Designing an antibody against the U11/U12 small nuclear ribonucleoprotein 25 kDa protein

The surface this antibody covers on the human U11/U12 small nuclear ribonucleoprotein 25 kDa protein spans helices, strands and loops, mixing aromatic and aliphatic side chains with a positively charged tail.

The target sequence is: MDVFQEGLAMVVQDPLLCDLPIQVTLEEVNSQIALEYGQAMTVRVCKMDGEVMPVVVVQSATVLDLKKAIQRYVQLKQEREGGIQHISWSYVWRTYHLTSAGEKLTEDRKKLRDYGIRNRDEVSFIKKLRQK

The starting binder, an antibody Fv, is: VH: QVQLVQSGAEVKKPGASVKVSCKGSGYGLIDYFVHWVRQAPGQRLEWIGEILALLNDIKYNQKFKGRVTLTVDISASTAYMELSSLRSEDTAVYYCARTSEDSPNYLEIWGQGTLVTVSS VL: DVVMTQSPLSLPVTPGEPASISCRSSQSLVDSDGYNVLNWYLQKPGQSPQLLIYGASNRASGVPDRFSGSGSGTDFTLKISRVEAEDVGVYYCMQSRHYPLTFGQGTKVEIK

Backbone model:
Amino acid sequence: MDVFQEGLAMVVQDPLLCDLPIQVTLEEVNSQIALEYGQAMTVRVCKMDGEVMPVVVVQSATVLDLKKAIQRYVQLKQEREGGIQHISWSYVWRTYHLTSAGEKLTEDRKKLRDYGIRNRDEVSFIKKLRQK
Amino acid sequence: QVQLVQSGAEVKKPGASVKVSCKGSGYGLIDYFVHWVRQAPGQRLEWIGEILALLNDIKYNQKFKGRVTLTVDISASTAYMELSSLRSEDTAVYYCARTSEDSPNYLEIWGQGTLVTVSS
Amino acid sequence: DVVMTQSPLSLPVTPGEPASISCRSSQSLVDSDGYNVLNWYLQKPGQSPQLLIYGASNRASGVPDRFSGSGSGTDFTLKISRVEAEDVGVYYCMQSRHYPLTFGQGTKVEIK
């Protein structure tokens, strides 16, 4: 406990890492380090109201990896804000496609780079037309 | 079991606003579409709009755009419909409804309805 | 807006006899996956609507098997094989394929 608390204090004071939330996790620290060393990229995931979620994935990430990263991002934010803990992500992914530059990201195993998605590129949600 | 419990009946004057609440018991409302539907006396059901709070995905029937606002208070598991600039034609029973867990295409769980009466 | 037209609008029925309600849409209700996005609701006197049929032909949970739905594209039918006293009320078809979501006029089923 004390070693973890001391390590967290050092991260908050680091000029490269001080932009992280006060309640930062080890996962978030590792993601920020990976960004600094060019091993990761930020995907700007846009909600319907224009709010942007800066989701970090590895450079070689697939669509599925992005979906999982979105889920972790939302979960962490809810935990910090004391929000609802249960979210049915299966309902969300049955209801929406992710889309970028007019192209639907329909192949979970395809890499984001193969869709032309690069660091700081935008991805948004588009509703599937009334599914079962 | 999942239930939607709505606020009580309201009597309003023309030009006022009304805010109807819809509380989900047993489940949160953040991750499923909540719809609002009304029924004026002797009239068919009329769709007002839908909201998915998780993604702030809101659609309104164009007939009501500019007068209706849908919101969700996530921590209270409560959806709200606010209708402004009320007219006598807005006298109706207002329902909230949640979709099935499997599909956004059908309204499986309905609130009990809230009568809003607009009269001078 | 997609216009939903029901027939008949009033349906007096003797208990134990069948009933049939037609619903027609002004546009196809088939989605990109080939499913018909049409639902049937029953509103009993003084109650909220309740879902009977979804996807044109699938019974909702707890709905007796005397209720059945059929049809495709623009023409849909709800059938009650033997009407019971508890089946009285107004039946609505609803399309969820196109914005705004729209309902039929309703068919009032009553015991004569």
């Amino acid at each position: 406990m004390d070693v973890f608390q001391e390590g967290l204090a050092m991260v908050v004071q680091d000029p490269l890492l001080c932009d992280l939330p006060i309640q930062v996790t080890l996962e978030e620290v590792n993601s920020q380090i990976a960004l600094e060393y060019g091993q990761a990229m930020t995907v700007r995931v846009c909600k319907m109201d224009g709010e942007v979620m800066p989701v970090v994935v590895v450079q070689s990430a697939t669509v599925l990896d992005l979906k999982k990263a979105i889920q972790r991002y939302v979960q962490l934010k809810q935990e910090r804000e004391g929000g609802i803990q249960h979210i049915s992500w299966s309902y969300v992914w049955r209801t929406y496609h992710l889309t970028s530059a007019g192209e639907k990201l329909t192949e979970d195993r395809k890499k984001l780079r193969d869709y032309g998605i690069r660091n700081r590129d935008e991805v948004s949600f588009i509703k599937k037309l009334r599914q079962k | 079991q999942v239930q939607l419990v709505q606020s009580g009946a309201e009597v309003k004057k023309p030009g006022a606003s009304v805010k109807v609440s819809c509380k989900g018991s047993g489940y949160g409302l953040i991750d499923y579409f909540v719809h609002w539907v009304r029924q004026a006396p002797g009239q068919r059901l009329e769709w007002i709009g839908e909201i998915l709070a998780l993604l702030n995905d809101i659609k309104y029937n164009q007939k009501f755009k500019g007068r209706v606002t849908l919101t969700v208070d996530i921590s209270a598991s409560t959806a709200y419909m606010e209708l402004s600039s009320l007219r006598s034609e807005d006298t109706a029973v207002y329902y909230c409804a949640r979709t099935s867990e499997d599909s956004p295409n059908y309204l499986e769980i309905w609130g009990q309805g809230t009568l809003v009466t607009v009269s001078s | 807006d997609v216009v939903m037209t029901q027939s008949p609008l009033s349906l007096p029925v003797t208990p134990g006899e069948p009933a049939s309600i037609s619903c027609r849409s002004s546009q196809s209700l088939v989605d990109s996956d080939g499913y018909n996005v049409l639902n049937w609701y029953l509103q009993k006197p003084g109650q909220s609507p309740q879902l009977l049929i979804y996807g044109a032909s699938n019974r909702a949970s707890g709905v007796p098997d005397r209720f059945s739905g059929s049809g495709s594209g623009t023409d849909f039918t709800l059938k009650i094989s033997r009407v019971e006293a508890e089946d009285v009320g107004v039946y609505y078809c609803m399309q969820s394929r196109h914005y705004p979501l729209t309902f039929g006029q309703g068919t009032k089923v009553e015991i004569k």

Numbering runs sequentially along each chain. Every structure and effect described here comes from computer prediction rather than measurement. Each trial modifies the best design so far, the incumbent, and is compared with it.

Problem 1. Heavy-chain Leu55 touches target Met48, Tyr96 and Phe125, heavy-chain Asn56 hydrogen-bonds to target Asp49, and light-chain Tyr99 to target Lys127 and Arg130. What does changing leucine 55 to glutamate, asparagine 56 to valine and tyrosine 99 to phenylalanine do to the strength of the complex?

Solution. It greatly weakens it, by prediction, and the incumbent stays. The binder cannot be placed reliably. Putting charge into a hydrophobic patch and removing hydrogen-bonding groups could both contribute.

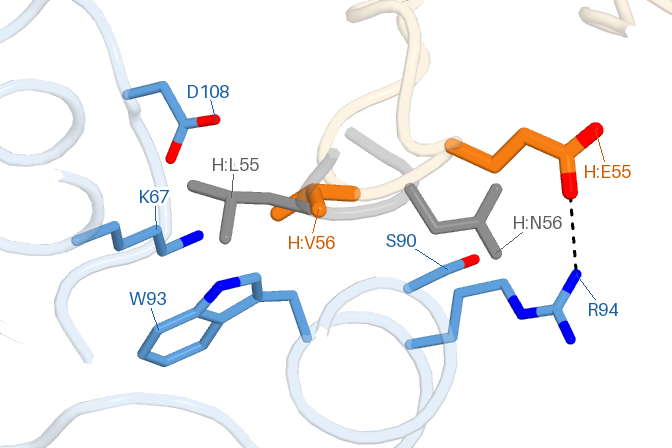
Heavy-chain leucine 55 to glutamate and asparagine 56 to valine, with old side chains (gray) overlaid on the new pose (orange) near target Trp93 and Arg94 (blue). These views use one predicted model apiece and draw its polar contacts as dashes; the description keeps to bonds found in a majority of the models.

Problem 2. Heavy-chain Tyr106 has no lasting target contact, while the backbone of light-chain Ser96 hydrogen-bonds to target Arg130. With tyrosine 106 to glutamine and serine 96 to alanine, does the binder hold on more tightly?

Solution. Seemingly not; its predicted grip loosens, and both are dropped. Ala96 only grazes target Leu129, and heavy-chain Asp57 loses its salt bridge to target Lys127. The original residues may help position the binding loops.

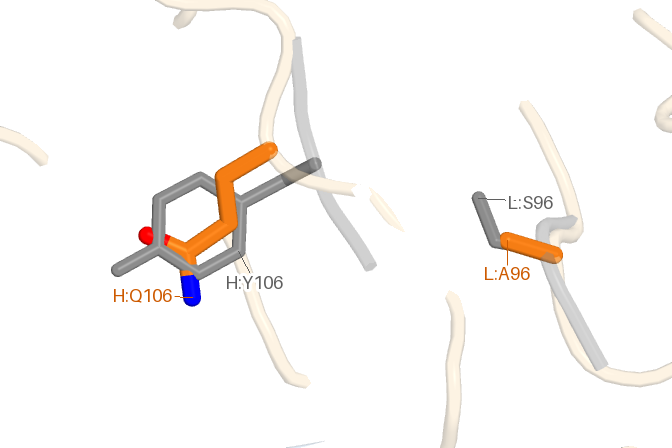
Light-chain serine 96 to alanine and heavy-chain tyrosine 106 to glutamine, with the old binder overlaid on the new pose.

Problem 3. Heavy-chain Ile30 brushes target Gln78 and His86, heavy-chain Leu54 rests against target Ile87 and Trp89, and light-chain Arg97 grazes target Leu129 and Arg130. Might isoleucine 30 to threonine, leucine 54 to phenylalanine and arginine 97 to tyrosine give poorer binding?

Solution. No; better binding is expected, and all three are kept. Phe54 adds target Val74 and a backbone hydrogen bond to Lys47. Tyr97 lies against target Arg130 and hydrogen-bonds to Gln131, while Thr30 has no steady partner. Fuller hydrophobic packing and less positive charge beside the tail are both plausible reasons.

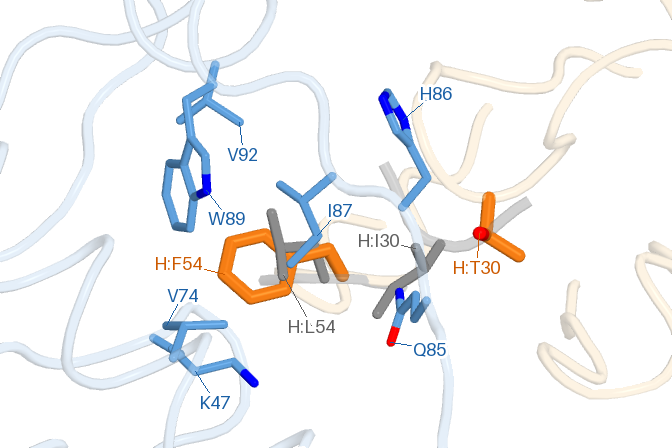
Heavy-chain leucine 54 to phenylalanine and isoleucine 30 to threonine, near target Val74, Ile87 and Trp89.

Problem 4. Heavy-chain Asn56 and Asn105 now touch target Asp49 and Leu129, respectively. Is binding worse or better with asparagine 56 to leucine and asparagine 105 to tryptophan?

Solution. Neither; predicted binding is about the same, so the incumbent stays. Both keep their partners, suggesting that extra hydrophobic bulk alone adds little.

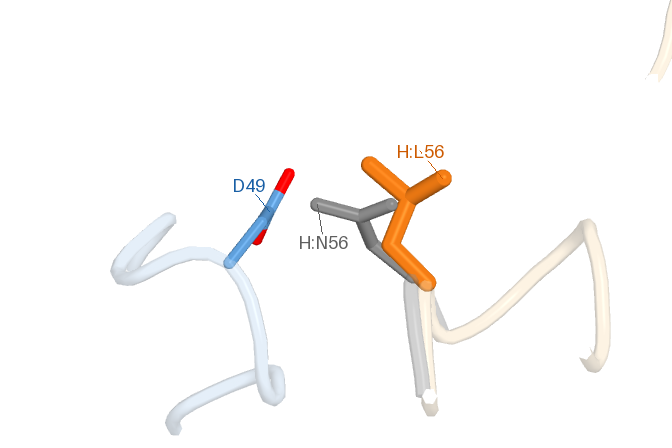
Heavy-chain asparagine 56 to leucine, beside target Asp49.

Problem 5. Heavy-chain Glu50 forms salt bridges with target Lys127 and Arg130, and heavy-chain Leu52 touches target Tyr96. Heavy-chain Asp57 meets target Met48, hydrogen-bonds to Tyr96 and pairs with Lys127. What do glutamate 50 to glutamine, leucine 52 to phenylalanine and aspartate 57 to tryptophan do to the complex?

Solution. They weaken the modelled complex severely and are discarded. No dependable arrangement emerges. Removing both acids around target Lys127 is a likely cause, though the larger rings may also crowd the site.

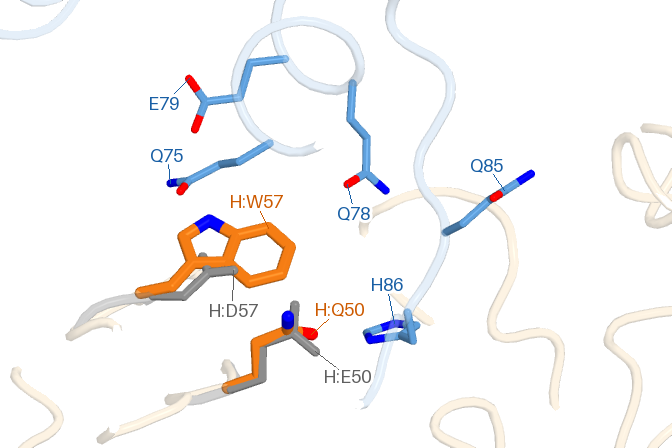
Heavy-chain aspartate 57 to tryptophan and glutamate 50 to glutamine, overlaid in the new pose near target Gln78 and His86.

Problem 6. Heavy-chain Asn105 touches target Leu129, and light-chain His98 skims target Gln131. With asparagine 105 to tyrosine and histidine 98 to tyrosine, does the binder hold on more tightly?

Solution. Seemingly yes, by a slight predicted margin, making this the incumbent. Tyr105 stays on target Leu129, and Tyr98 lies against Arg130 and Lys132. The rings may cover the tail a little more fully.

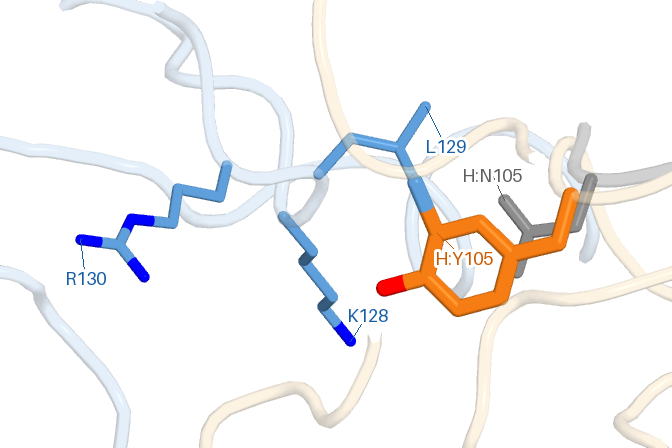
Heavy-chain asparagine 105 to tyrosine, near target Leu129 and Arg130.

Problem 7. Heavy-chain Asp57 bonds with target Tyr96 and Lys127, heavy-chain Thr99 hydrogen-bonds to target Tyr91, and light-chain Tyr97 leans on target Arg130. Might aspartate 57 to tryptophan, threonine 99 to serine and tyrosine 97 to glutamate give poorer binding?

Solution. Yes, far poorer binding is expected, and the incumbent stands. The new contacts are uncertain. Suspicion falls on losing Asp57 again, but the other replacements could contribute.

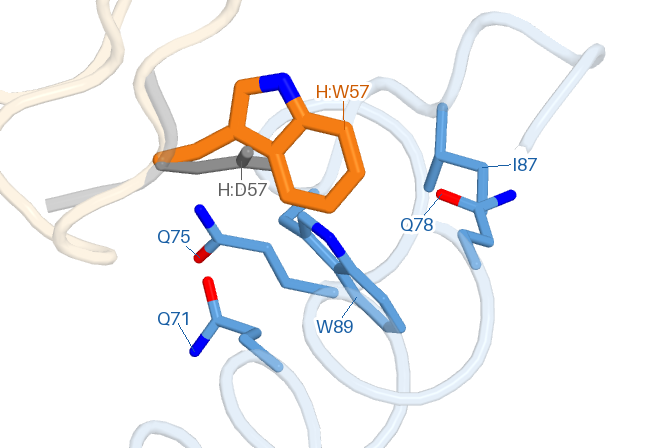
Heavy-chain aspartate 57 to tryptophan, overlaid in the new pose near target Gln75, Ile87 and Trp89.

Problem 8. Heavy-chain Leu52 rests on target Tyr96, while light-chain Val37 has no consistent partner. Is binding worse or better with leucine 52 to methionine and valine 37 to leucine?

Solution. Neither; computed binding hardly moves, and the pair is set aside. Met52 lightly brushes target Val92 and Tyr96, and Leu37 stays unengaged. Gains and losses elsewhere may cancel.

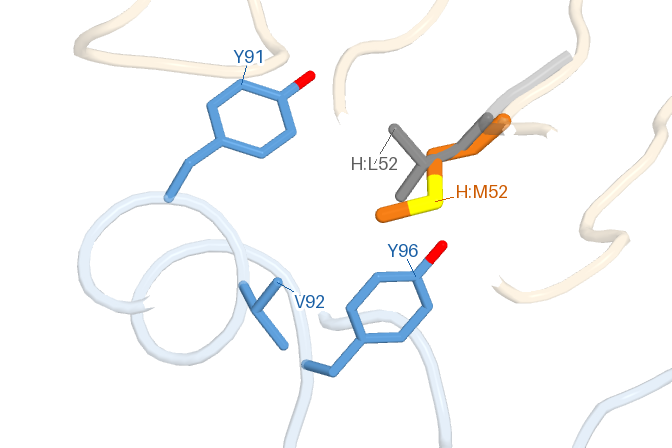
Heavy-chain leucine 52 to methionine, near target Tyr91, Val92 and Tyr96.

Problem 9. Heavy-chain Leu55 sits against target Tyr96 and Phe125. What does leucine 55 to phenylalanine do to the strength of the complex?

Solution. Nothing notable is predicted, so leucine stays. The ring also reaches target Met48 and Val92, but leucine apparently fills this hydrophobic patch well enough.

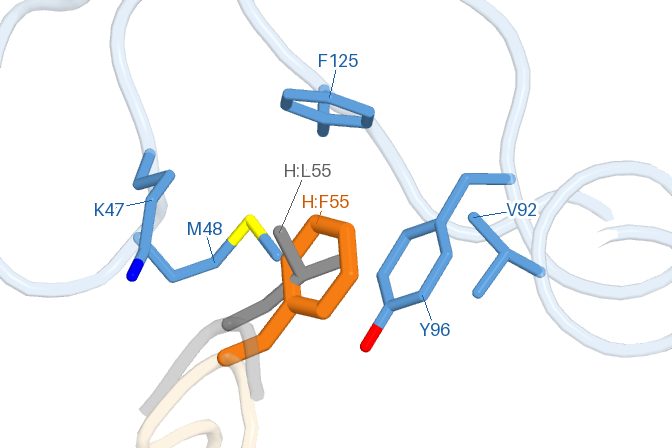
Heavy-chain leucine 55 to phenylalanine, among target Met48, Val92, Tyr96 and Phe125.

Problem 10. Heavy-chain Asp57 engages target Met48, Tyr96 and Lys127, whereas light-chain Gln27 just reaches target Lys132. With aspartate 57 to isoleucine and glutamine 27 to tryptophan, does the binder hold on more tightly?

Solution. Seemingly not; its modelled grip loosens greatly, and neither is kept. The binder's placement is unreliable. Because Gln27 is peripheral, the likelier cause is that isoleucine cannot supply the aspartate's salt bridge or hydrogen bond.

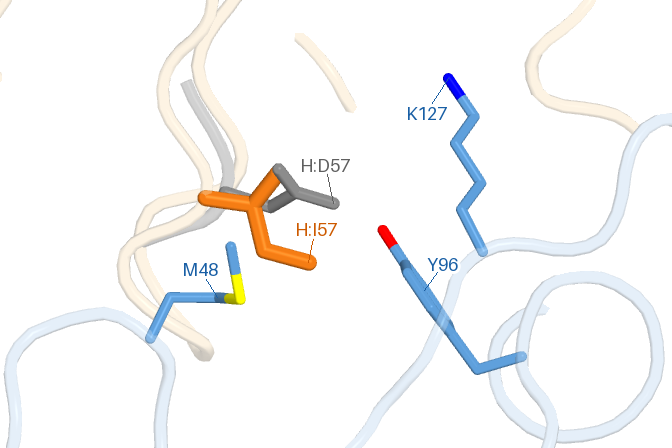
Heavy-chain aspartate 57 to isoleucine, near target Met48, Tyr96 and Lys127.

Problem 11. In the heavy chain, Tyr27 touches target His86, Phe54 nestles among target Val74, Ile87 and Trp89, and Asp57 bonds with target Tyr96 and Lys127. Might tyrosine 27 to asparagine, phenylalanine 54 to tyrosine and aspartate 57 to methionine give poorer binding?

Solution. Yes, much poorer binding is expected, leaving the incumbent in place. No contacts can be trusted. Every variant lacking Asp57 has fared this way, suggesting that it matters, although it is never replaced alone.

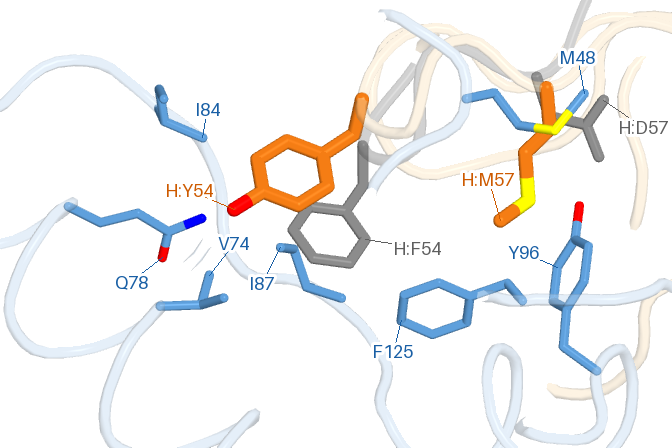
Heavy-chain phenylalanine 54 to tyrosine and aspartate 57 to methionine, near target Val74, Ile87 and Tyr96.

Problem 12. Heavy-chain Tyr32 and Thr99 both engage target Tyr91, while light-chain Tyr99 hydrogen-bonds to target Lys127 and touches Gln131. Is binding worse or better with heavy-chain tyrosine 32 to valine, heavy-chain threonine 99 to serine and light-chain tyrosine 99 to glutamate?

Solution. Far worse, by prediction, and all are dropped. The complex has no reliable geometry. Losing aromatic packing in separate parts of the interface may be responsible.

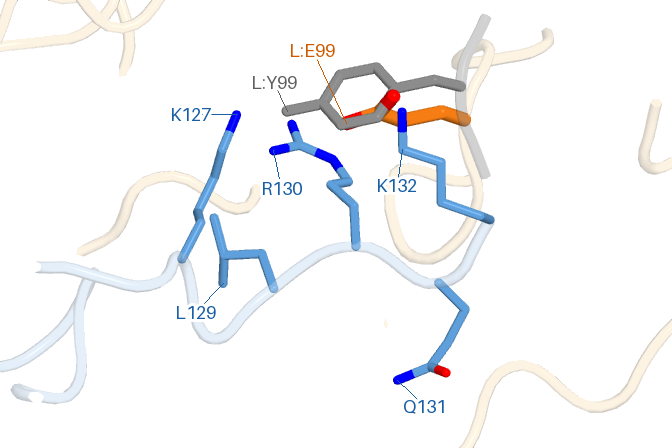
Light-chain tyrosine 99 to glutamate, near target Lys127, Arg130 and Gln131.

Problem 13. Light-chain Val37 makes no lasting contact. What does valine 37 to leucine alone do to the strength of the complex?

Solution. Nothing notable in the prediction, so valine stays. Leucine reaches target Leu129, but that contact seems to count for little.

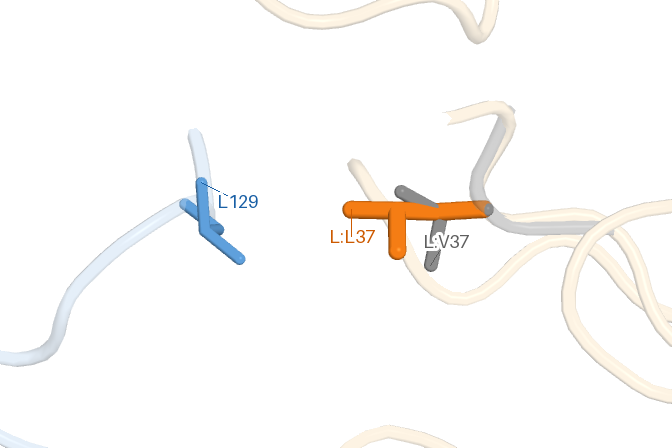
Light-chain valine 37 to leucine, beside target Leu129.

Problem 14. Heavy-chain Leu52 touches target Tyr96, and heavy-chain Asn56 touches target Asp49. With leucine 52 to methionine and asparagine 56 to histidine, does the binder hold on more tightly?

Solution. Seemingly yes; predicted binding improves, and this becomes the incumbent. His56 hydrogen-bonds to target Asp49, Met52 grazes target Val92 and Tyr96, and heavy-chain Leu55 regains its backbone bond to target Met48. Met52 made little difference in trial 8, which hints at the histidine's bond, but the gain is established only for the pair.

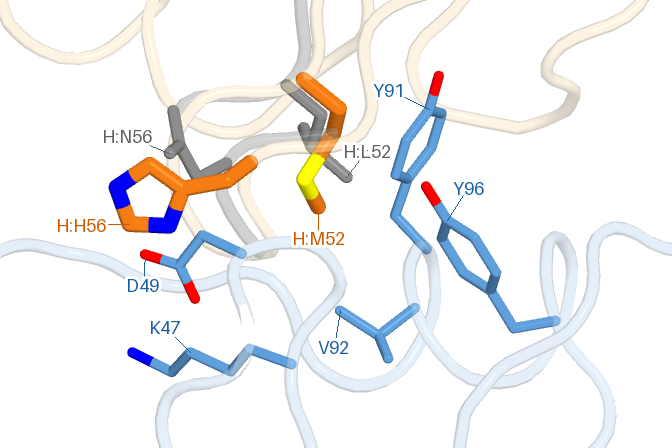
Heavy-chain asparagine 56 to histidine and leucine 52 to methionine, near target Asp49, Val92 and Tyr96.

Problem 15. Heavy-chain Asp31 touches and hydrogen-bonds to target His86. Might aspartate 31 to threonine give poorer binding?

Solution. No; better binding is expected, and threonine is kept. It hydrogen-bonds to the target backbone at His86 and Ser88 and rests against Ser88 and Tyr91. A small, neutral hydroxyl side chain probably suits this backbone better than a charged one, which is costly to strip of water.

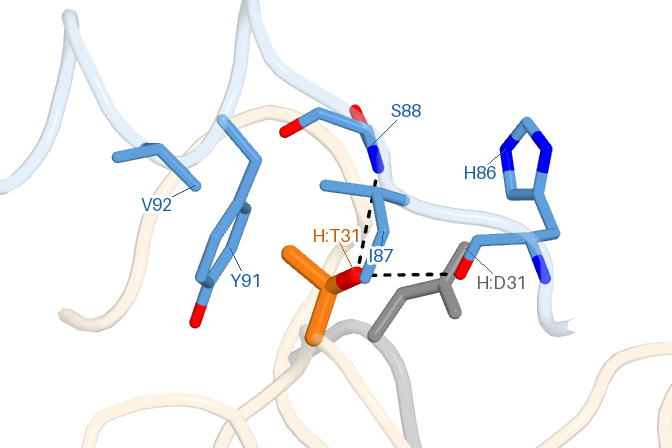
Heavy-chain aspartate 31 to threonine, near target His86, Ser88 and Tyr91.

Problem 16. Heavy-chain Thr31 bonds to target His86 and Ser88, while light-chain Ala56 has no regular partner. Is binding worse or better with threonine 31 to serine and alanine 56 to glycine?

Solution. Neither; modelled binding is similar, and the incumbent stays. Ser31 keeps the bond to target Ser88 and touches Ile87, suggesting that the hydroxyl matters more than threonine's methyl group.

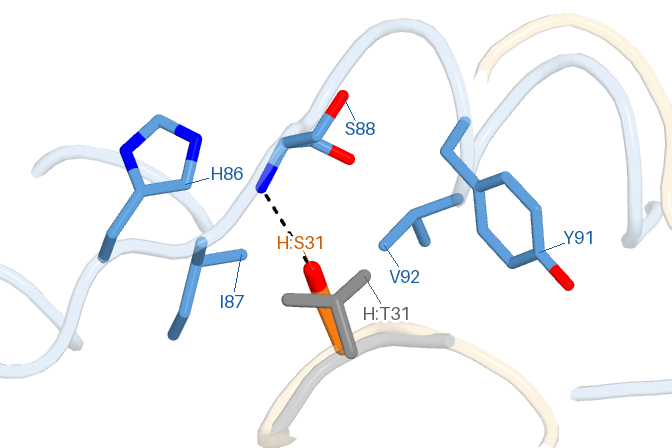
Heavy-chain threonine 31 to serine, near target His86, Ile87 and Ser88.

The best design comes from trial 15 and is predicted to bind far better than the start, with a confidently modelled interface. It carries heavy-chain Thr30, Thr31, Met52, Phe54, His56 and Tyr105, with light-chain Tyr97 and Tyr98.

Its sequence is: VH: QVQLVQSGAEVKKPGASVKVSCKGSGYGLTTYFVHWVRQAPGQRLEWIGEIMAFLHDIKYNQKFKGRVTLTVDISASTAYMELSSLRSEDTAVYYCARTSEDSPYYLEIWGQGTLVTVSS VL: DVVMTQSPLSLPVTPGEPASISCRSSQSLVDSDGYNVLNWYLQKPGQSPQLLIYGASNRASGVPDRFSGSGSGTDFTLKISRVEAEDVGVYYCMQSYYYPLTFGQGTKVEIK

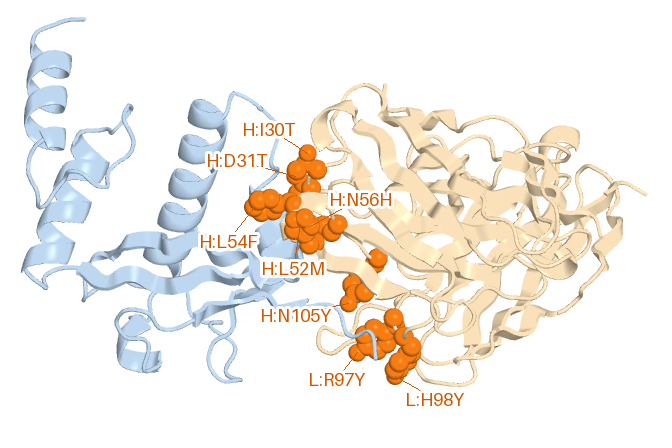
The final complex, with the target pale blue, the binder pale orange and the replaced side chains as orange spheres.

What, then, does this target want? In the heavy chain, the predictions favor acids at 50 and 57 facing target Lys127, phenylalanine at 54 against target Val74, Ile87 and Trp89, and leucine or phenylalanine at 55 against target Tyr96 and Phe125. They also favor a small hydroxyl residue at heavy-chain 31, the only gain traced to a single replacement, and possibly histidine at heavy-chain 56 beside target Asp49. Tyrosines appear well suited at heavy-chain 32, against target Tyr91, and at light-chain 97 to 99, along the tail.

On the evidence of combined replacements, the predictions argue against a hydrophobic residue in place of heavy-chain Asp57, and against glutamate at heavy-chain 55 or light-chain 97 or 99, even where the target's positive charge looks inviting.